A methionine on one helix of the target lies beneath a cluster of binder side chains, with arginines close by. The target is large ribosomal subunit protein uL13 from Dichelobacter nodosus, and the binder is a two-helix, 64-residue miniprotein.

Target sequence: MFKTYTAAPASVEREWYVIDADGKTLGRLATEVARRLRGKHKPEFTPNIDTGDYVIVINADKIGVTGRKEQDKIYYHHTGYVGSMKSANFSQMQQRNPGRVLEIAVKGMLPKGPLGRAQLKKLKIYAGSEHEHSAQQPTALEI

Starting binder: PHEEEEEVFEAMYERIEEKMPSLAPLYEQLEEAEEPDQEEIMEAIAERIDEIVIEVLEEAAEHQ

Backbone model:
């Protein structure tokens, strides 16, 4: 037995990923998140259709900007007070709104307009280690 | 004093958002790249994002 009619064109399968932000830099997180939200890597990618996946970010309060570049900058500023104030300001920024900077960075990598807004809505950011999507059984994404 | 700090952080968020369009050429390179080159371009984008945030934080620290 077989079917001869066309299946609905909106049957896009979407994956759920979870990324642990602890120990990760903002830039690395934002680029990987944006790639998954865009969905261009998927075979069903079609211009102007949202084929992106859902991305959960946990431990967003532990996002850092201390990478190789920051370590090199410490050598240049080891006698300056500015370096320690910079670290304190980022820590306060993350405490006030843990997901805000990540959301801004990811938004900047997505298309403007309704498509990009729809893609951004699939980003779910959590300050702590728990999220609300265990029923979707998200796949851990190592970055 | 906390109210003044709130305005400083909101200005920093706005400055970060203002700088994000400077990444557009790298996004275009990433969209066109084949797999071996994609990793290098993603690293460049990641580094630029971190630099943008650090630049804004340094600007804020210098101006109180």
């Amino acid at each position: 037995m077989f079917k001869t009619y066309t299946a609905a064109p909106a049957s896009v399968e979407r994956e759920w990923y979870v990324i642990d932000a602890d120990g990760k830099t903002l830039g690395r997180l934002a680029t990987e998140v944006a790639r998954r939200l865009r969905g261009k890597h998927k075979p069903e990618f079609t211009p102007n259709i949202d084929t992106g996946d859902y991305v959960i970010v946990i431990n967003a309060d532990k996002i850092g900007v201390t990478g190789r570049k920051e370590q090199d900058k410490i050598y240049y500023h080891h006698t300056g007070y500015v370096g320690s104030m910079k670290s304190a300001n980022f820590s306060q920024m993350q405490q006030r709104n843990p997901g805000r900077v990540l959301e801004i960075a990811v938004k900047g990598m997505l298309p403007k307009g309704p498509l990009g807004r729809a893609q951004l809505k699939k980003l779910k950011i959590y300050a702590g280690s728990e999220h609300e999507h265990s029923a979707q059984q998200p796949t851990a994404l190592e970055i | 004093p906390h109210e003044e700090e709130e305005e400083v952080f909101e200005a920093m968020y706005e400055r970060i958002e203002e700088k994000m369009p400077s990444l557009a050429p790298l996004y275009e390179q990433l969209e066109e790249a084949e797999e071996p080159d994609q990793e290098e371009i993603m690293e460049a984008i990641a580094e630029r994002i971190d630099e943008i945030v650090i630049e804004v934080l340094e600007e804020a620290a210098e101006h109180q």

Every structure here is predicted, and every verdict on binding comes from those predictions, without measurement. Each round mutates the template, the best binder so far; a binder residue's contact partners always belong to the target.

Problem: M42 rests on target T31 and R35, and A46 on G27. What do M42F and A46Q do?

Solution: Computed binding goes down. Both keep their partners and Q46 adds R28, but binder Y27 loses G108 and I45 loses M109. The added bulk may lift neighboring residues away.

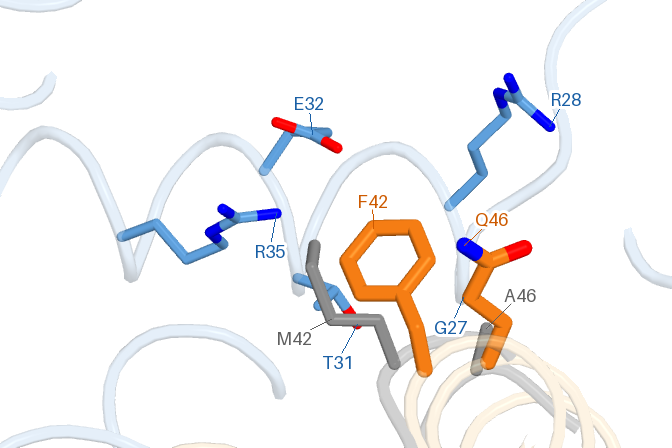
M42F and A46Q, with old side chains gray, new ones orange, and target residues including G27, T31 and R35 blue. Throughout, dashed lines are the polar contacts of just the one model drawn; the text follows the consensus of the predictions, so the two can differ.

Problem: E17 touches target I104 and pairs with K107, while L57 lies against K86, N89 and F90. What follows from E17G and L57K?

Solution: Computed binding falls sharply. G17 only grazes I104, and K57 retains just N89. Lysine probably suits the aromatic F90 poorly, and glycine may also loosen the helix.

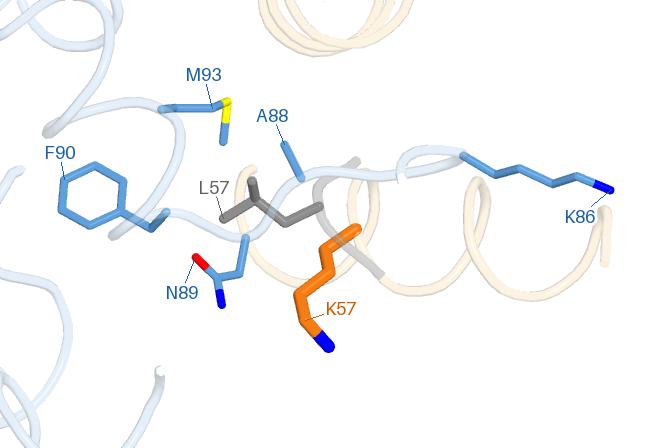
L57K beside target K86, N89 and F90.

Problem: E6 leans on target R96 and forms a salt bridge there; I54 skims V65 and K86. How do E6D and I54V fare?

Solution: Computed binding holds steady, and the template stays. D6 keeps the bridge and V54 still skims V65, so the trimmed atoms apparently contribute little.

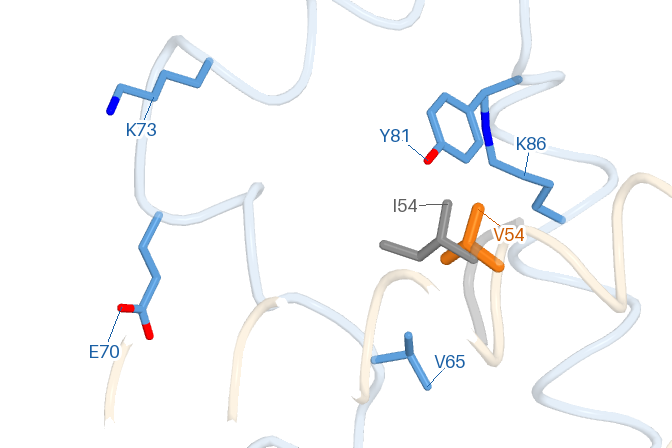
I54V near target V65 and K86.

Problem: E17 meets target I104 and K107, and A61 brushes M85 and N89. What about E17H with A61M?

Solution: There is little change in computed binding. The binder shifts, with H17 hydrogen-bonding to the G108 backbone and touching K112, and M61 reaching N89 and M93. New contacts may simply offset old ones.

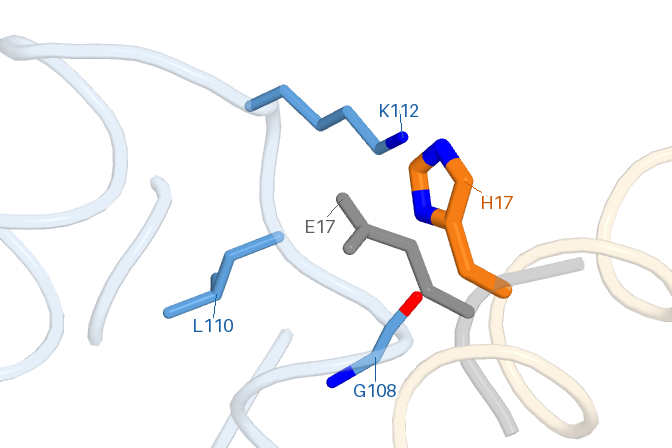
E17H near target G108 and K112, with the old binder overlaid on the new pose.

Problem: Suppose the same positions take E17K and A61V, reversing the charge that faces target K107. What happens?

Solution: Computed binding again stays level. K17 keeps I104 despite sitting near the positive R100, and V61 grazes S87. The K107 salt bridge looks dispensable.

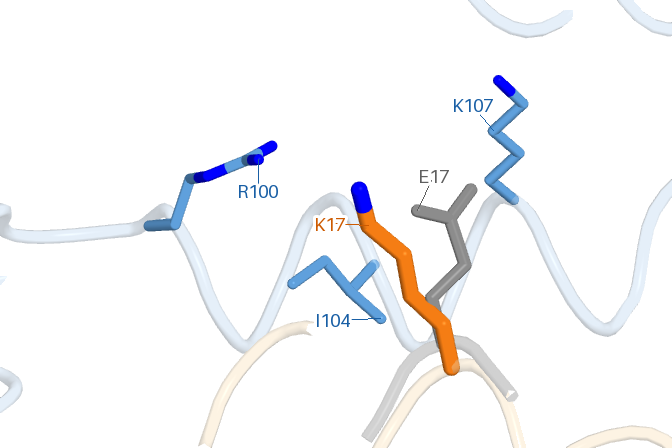
E17K among target R100, I104 and K107.

Problem: E6 pairs with target R96, whereas V8 has no steady partner. Where do E6L and V8R lead?

Solution: Computed binding goes up, making this the template. L6 only brushes R96, but R8 hydrogen-bonds to N89 and Q92. Arginine's reach toward those amides plausibly helps, though neither mutation is tested alone.

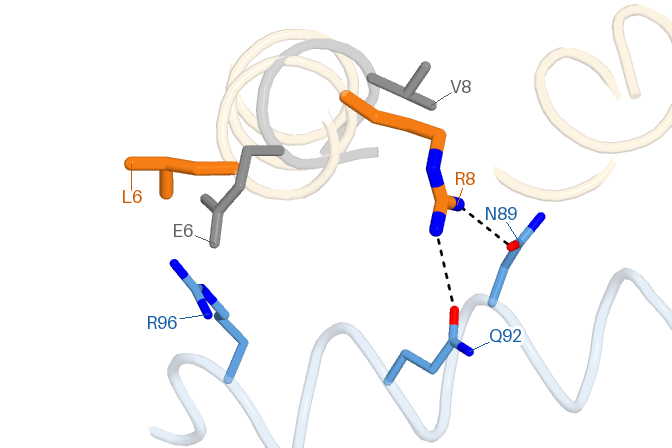
E6L and V8R with target N89, Q92 and R96.

Problem: D50 hydrogen-bonds to the target backbone at G27 and T66 and touches V65; E51 has no lasting contact. What comes of D50N and E51D?

Solution: Computed binding drops. N50 keeps only the G27 bond, and D51 skims G67 and R68. A carboxylate may bridge these backbone segments better than an amide.

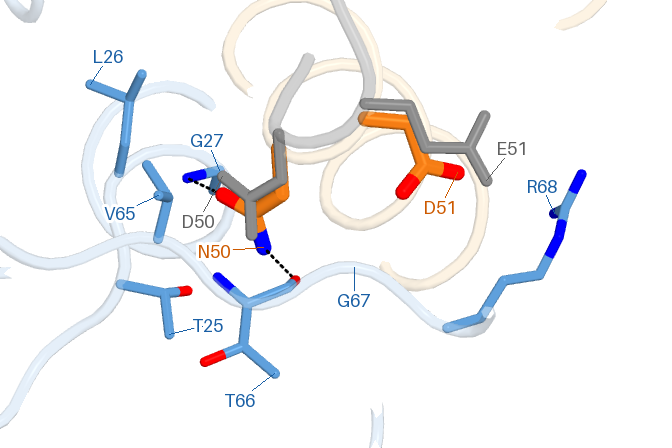
D50N and E51D near target G27, T66 and R68.

Problem: F9 covers target Q92, M93 and R96, and V53 sits against V65 and F90. How does the binder take F9Y and V53W?

Solution: Computed binding goes far down. Y9 hydrogen-bonds to Q92 but leaves R96, while W53 trades V65 for M93 and V101. Binder I45 loses T31 and M109, suggesting that the larger rings displace the second helix.

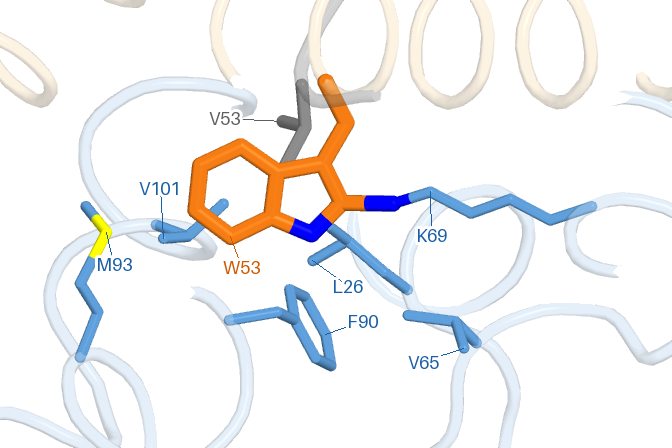
V53W among target V65, F90, M93 and V101.

Problem: A46 touches target G27, and L57 spans K86, N89 and F90. What is the effect of A46V and L57D?

Solution: The drop in computed binding is large. The binder moves, V46 stays on G27, and D57 holds only K86. Losing leucine's nonpolar cover over F90 is a likely cost.

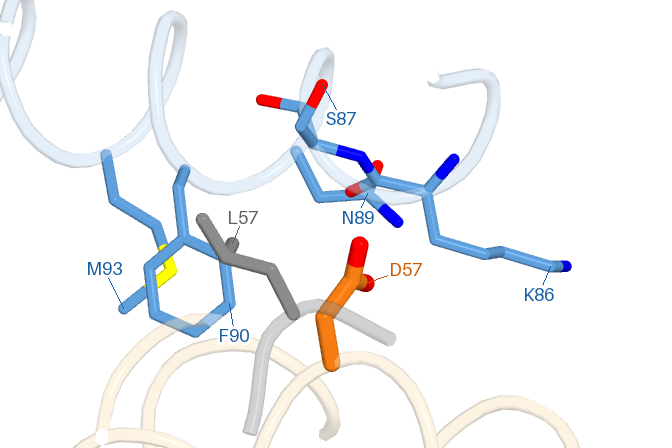
L57D with target K86, N89 and F90.

Problem: I45 rests on target T31 and M109, and L57 on K86, N89 and F90. What if they become I45N and L57F?

Solution: Computed binding falls steeply. N45 has no stable partner, and F57 keeps F90 but turns toward M93 and V101. Binder Y13 loses V101 and I104, so crowding may compound the loss at 45.

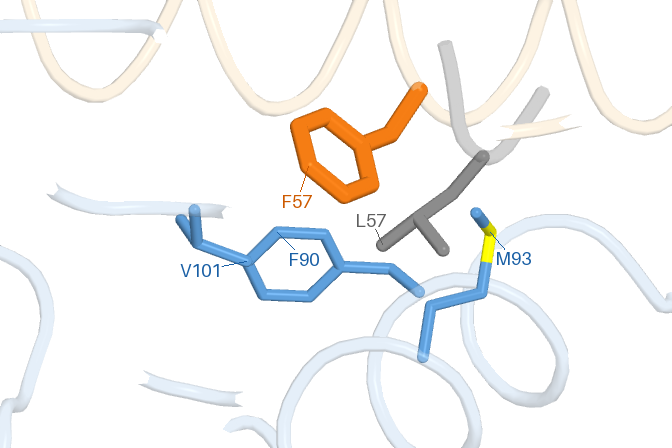
L57F near target F90, M93 and V101, with the old binder overlaid on the new pose.

Problem: Y13 lies on target M93, R100, V101 and I104, and Y27 on G108 and M109; each hydrogen-bonds to the target backbone. What do Y13F and Y27F bring?

Solution: Computed binding rises, and both mutations join the template. F13 contacts M93, N97, R100 and V101, while F27 settles against A34, R35, R38 and M109. Without hydroxyls to accommodate, the rings may fit these surfaces more freely.

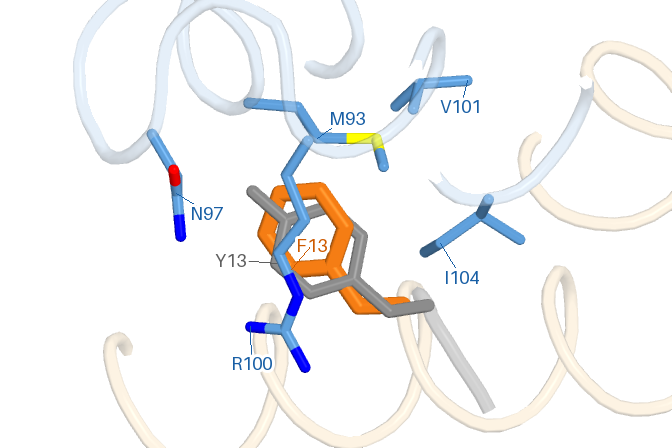
Y13F among target M93, N97, R100 and V101.

Problem: I16 grazes target M93 and I104, and E17 meets I104 and K107. How do I16L and E17N compare?

Solution: Computed binding is essentially unchanged, so neither is kept. L16 lies on V101 and I104, and N17 retains I104 without the salt bridge. Position 17 again seems tolerant.

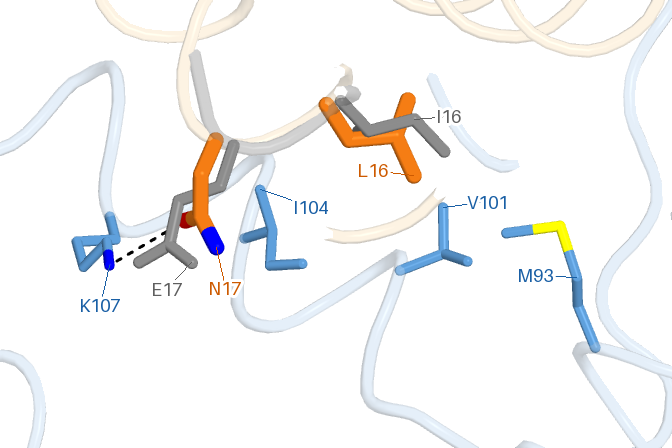
I16L and E17N near target V101, I104 and K107.

Problem: E17 has those same partners, while D50 bonds to target G27 and T66 and touches V65. What results from E17M and D50Q?

Solution: Down goes computed binding. M17 keeps I104, but Q50 merely touches T66, its hydrogen bonds gone. Given the tolerance at 17, position 50 is the likelier cause.

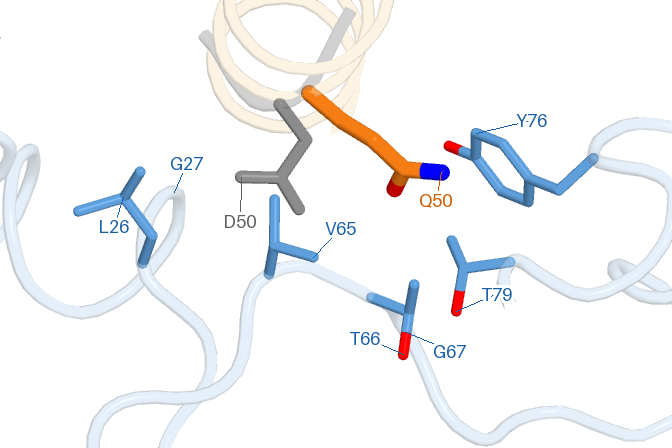
D50Q beside target G27, V65 and T66.

Problem: F9 now spans target N89, Q92, M93 and R96, and I45 touches T31. What happens with F9I and I45V?

Solution: Computed binding goes up, and the template takes both. I9 keeps Q92, M93 and R96, and V45 keeps T31. Binder E5 and R8 gain hydrogen bonds to Q92, so smaller side chains may let the first helix settle closer.

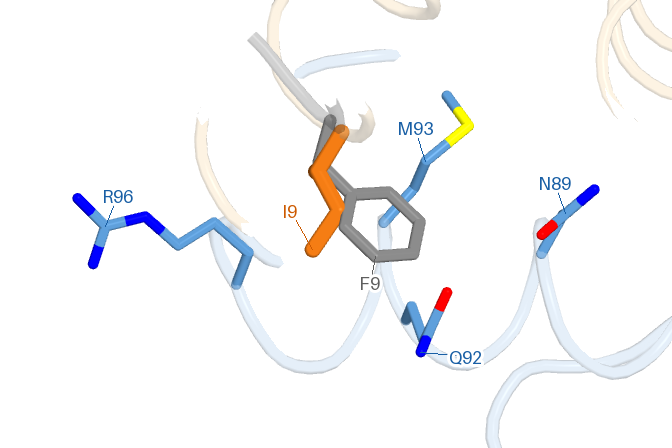
F9I with target N89, Q92, M93 and R96.

Problem: I9 contacts target Q92, M93 and R96, and D50 bonds to the backbone of G27 and T66. Where do I9T and D50L take the design?

Solution: Computed binding declines. T9 loses Q92, and L50 touches G27 and V65 without hydrogen bonds. Leucine probably leaves those backbone groups unsatisfied, though the polar threonine may contribute.

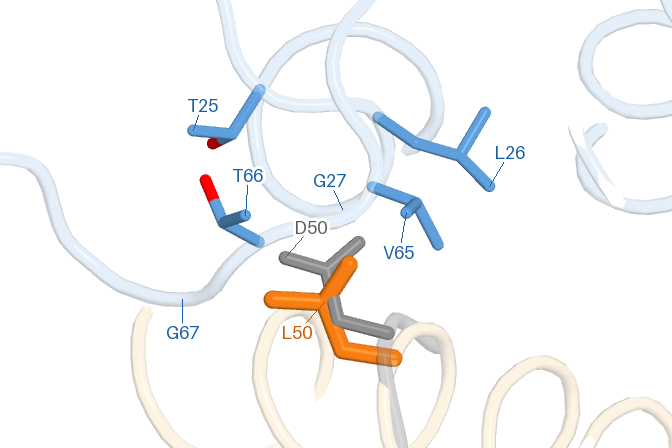
D50L near target G27, V65 and T66.

Problem: F13 sits on target M93, N97, R100 and I104, and A46 on G27 and R28. What do F13Y and A46L change?

Solution: Computed binding goes down. Y13 bonds to the backbone of M93 and N97 and exchanges I104 for V101, while L46 keeps alanine's partners. Binder E39 and M42 both lose R28, perhaps because leucine crowds it.

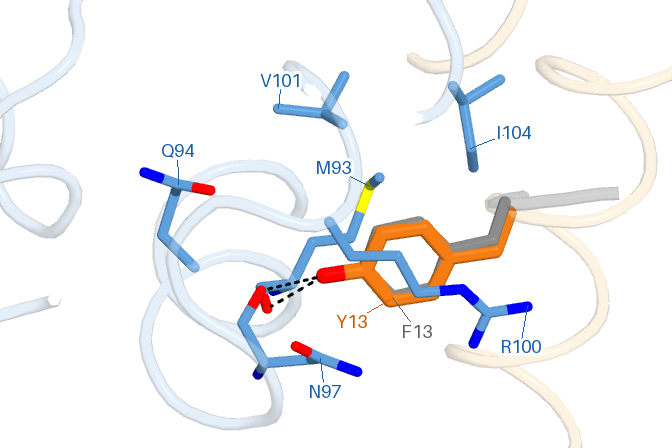
F13Y among target M93, N97, V101 and I104.

Problem: E39 forms a salt bridge with target R28, and E51 with R68. How do E39D and E51G play out?

Solution: Computed binding is about the same, and the template stands. Neither new residue holds a contact, but binder E58 picks up R68, possibly compensating.

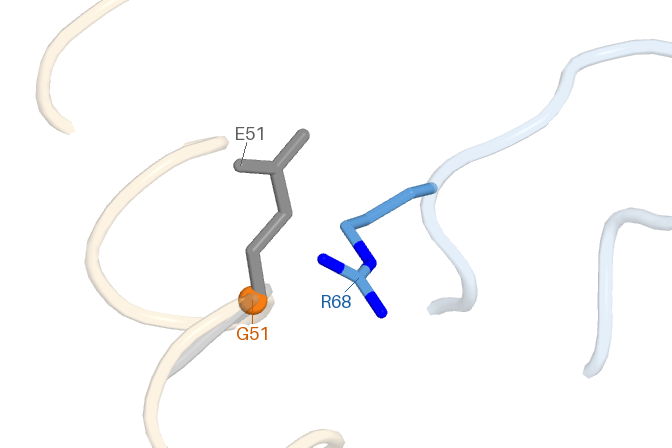
E51G beside target R68.

Problem: E32 pairs with target K40, while the terminal Q64 touches M85 and hydrogen-bonds to N89. What follows E32L and Q64D?

Solution: This round lowers computed binding. L32 scarcely reaches K40, and D64 has no steady partner. Either lost polar contact could be responsible.

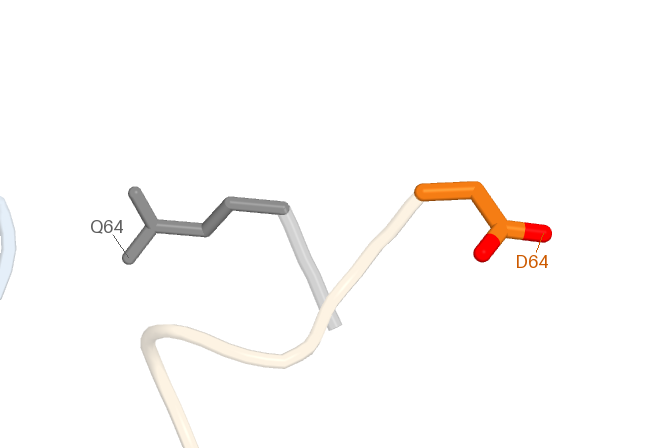
Q64D, with the old binder overlaid on the new pose and no target residue close enough to draw.

Problem: M12 lies on target N89 and M93, and E31 touches K40 and pairs with R38. What about M12S and E31A?

Solution: Computed binding moves down. S12 keeps only M93 and A31 only K40. Binder E28 takes up a bridge to R38, but that apparently cannot replace the surface the longer side chains cover.

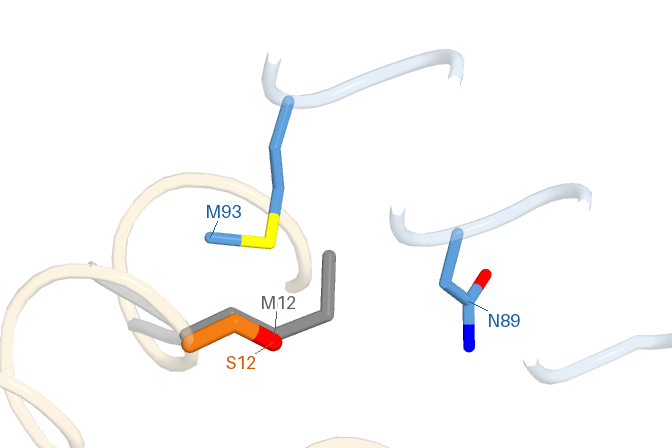
M12S with target N89 and M93.

The best design carries E6L, V8R, F9I, Y13F, Y27F and I45V, and its computed binding is far above that of the start.

Final binder: PHEEELERIEAMFERIEEKMPSLAPLFEQLEEAEEPDQEEIMEAVAERIDEIVIEVLEEAAEHQ

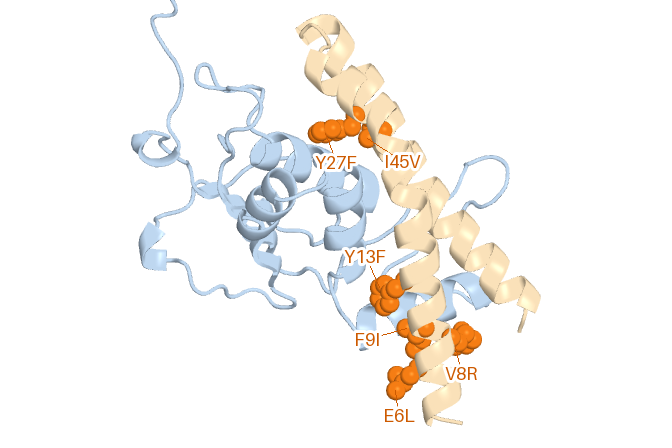
The final complex, with the target pale blue, the binder pale orange and the mutated side chains as orange spheres.

What, then, does this target want? On the binder's first helix, the predictions favor nonpolar I9, M12 and F13 around target M93, and F27 against target A34, R35 and M109. Long polar side chains border them: binder R8 reaches target N89 and Q92, and binder E31 and E32 face target R38 and K40.

On the second helix, they favor aspartate at 50 for the target backbone at G27 and T66, valine at 53 and leucine at 57 against target F90, and compact residues at 45 and 46. Binder position 17 accepts varied side chains, and the salt bridges from 39 and 51 appear optional.

The predictions disfavor bulk at binder positions 46 and 53, a charge or ring at 57, polar replacements at 9, 12 and 45, and giving up D50 or Q64. Because the mutations come in pairs, each preference for a single position remains an inference.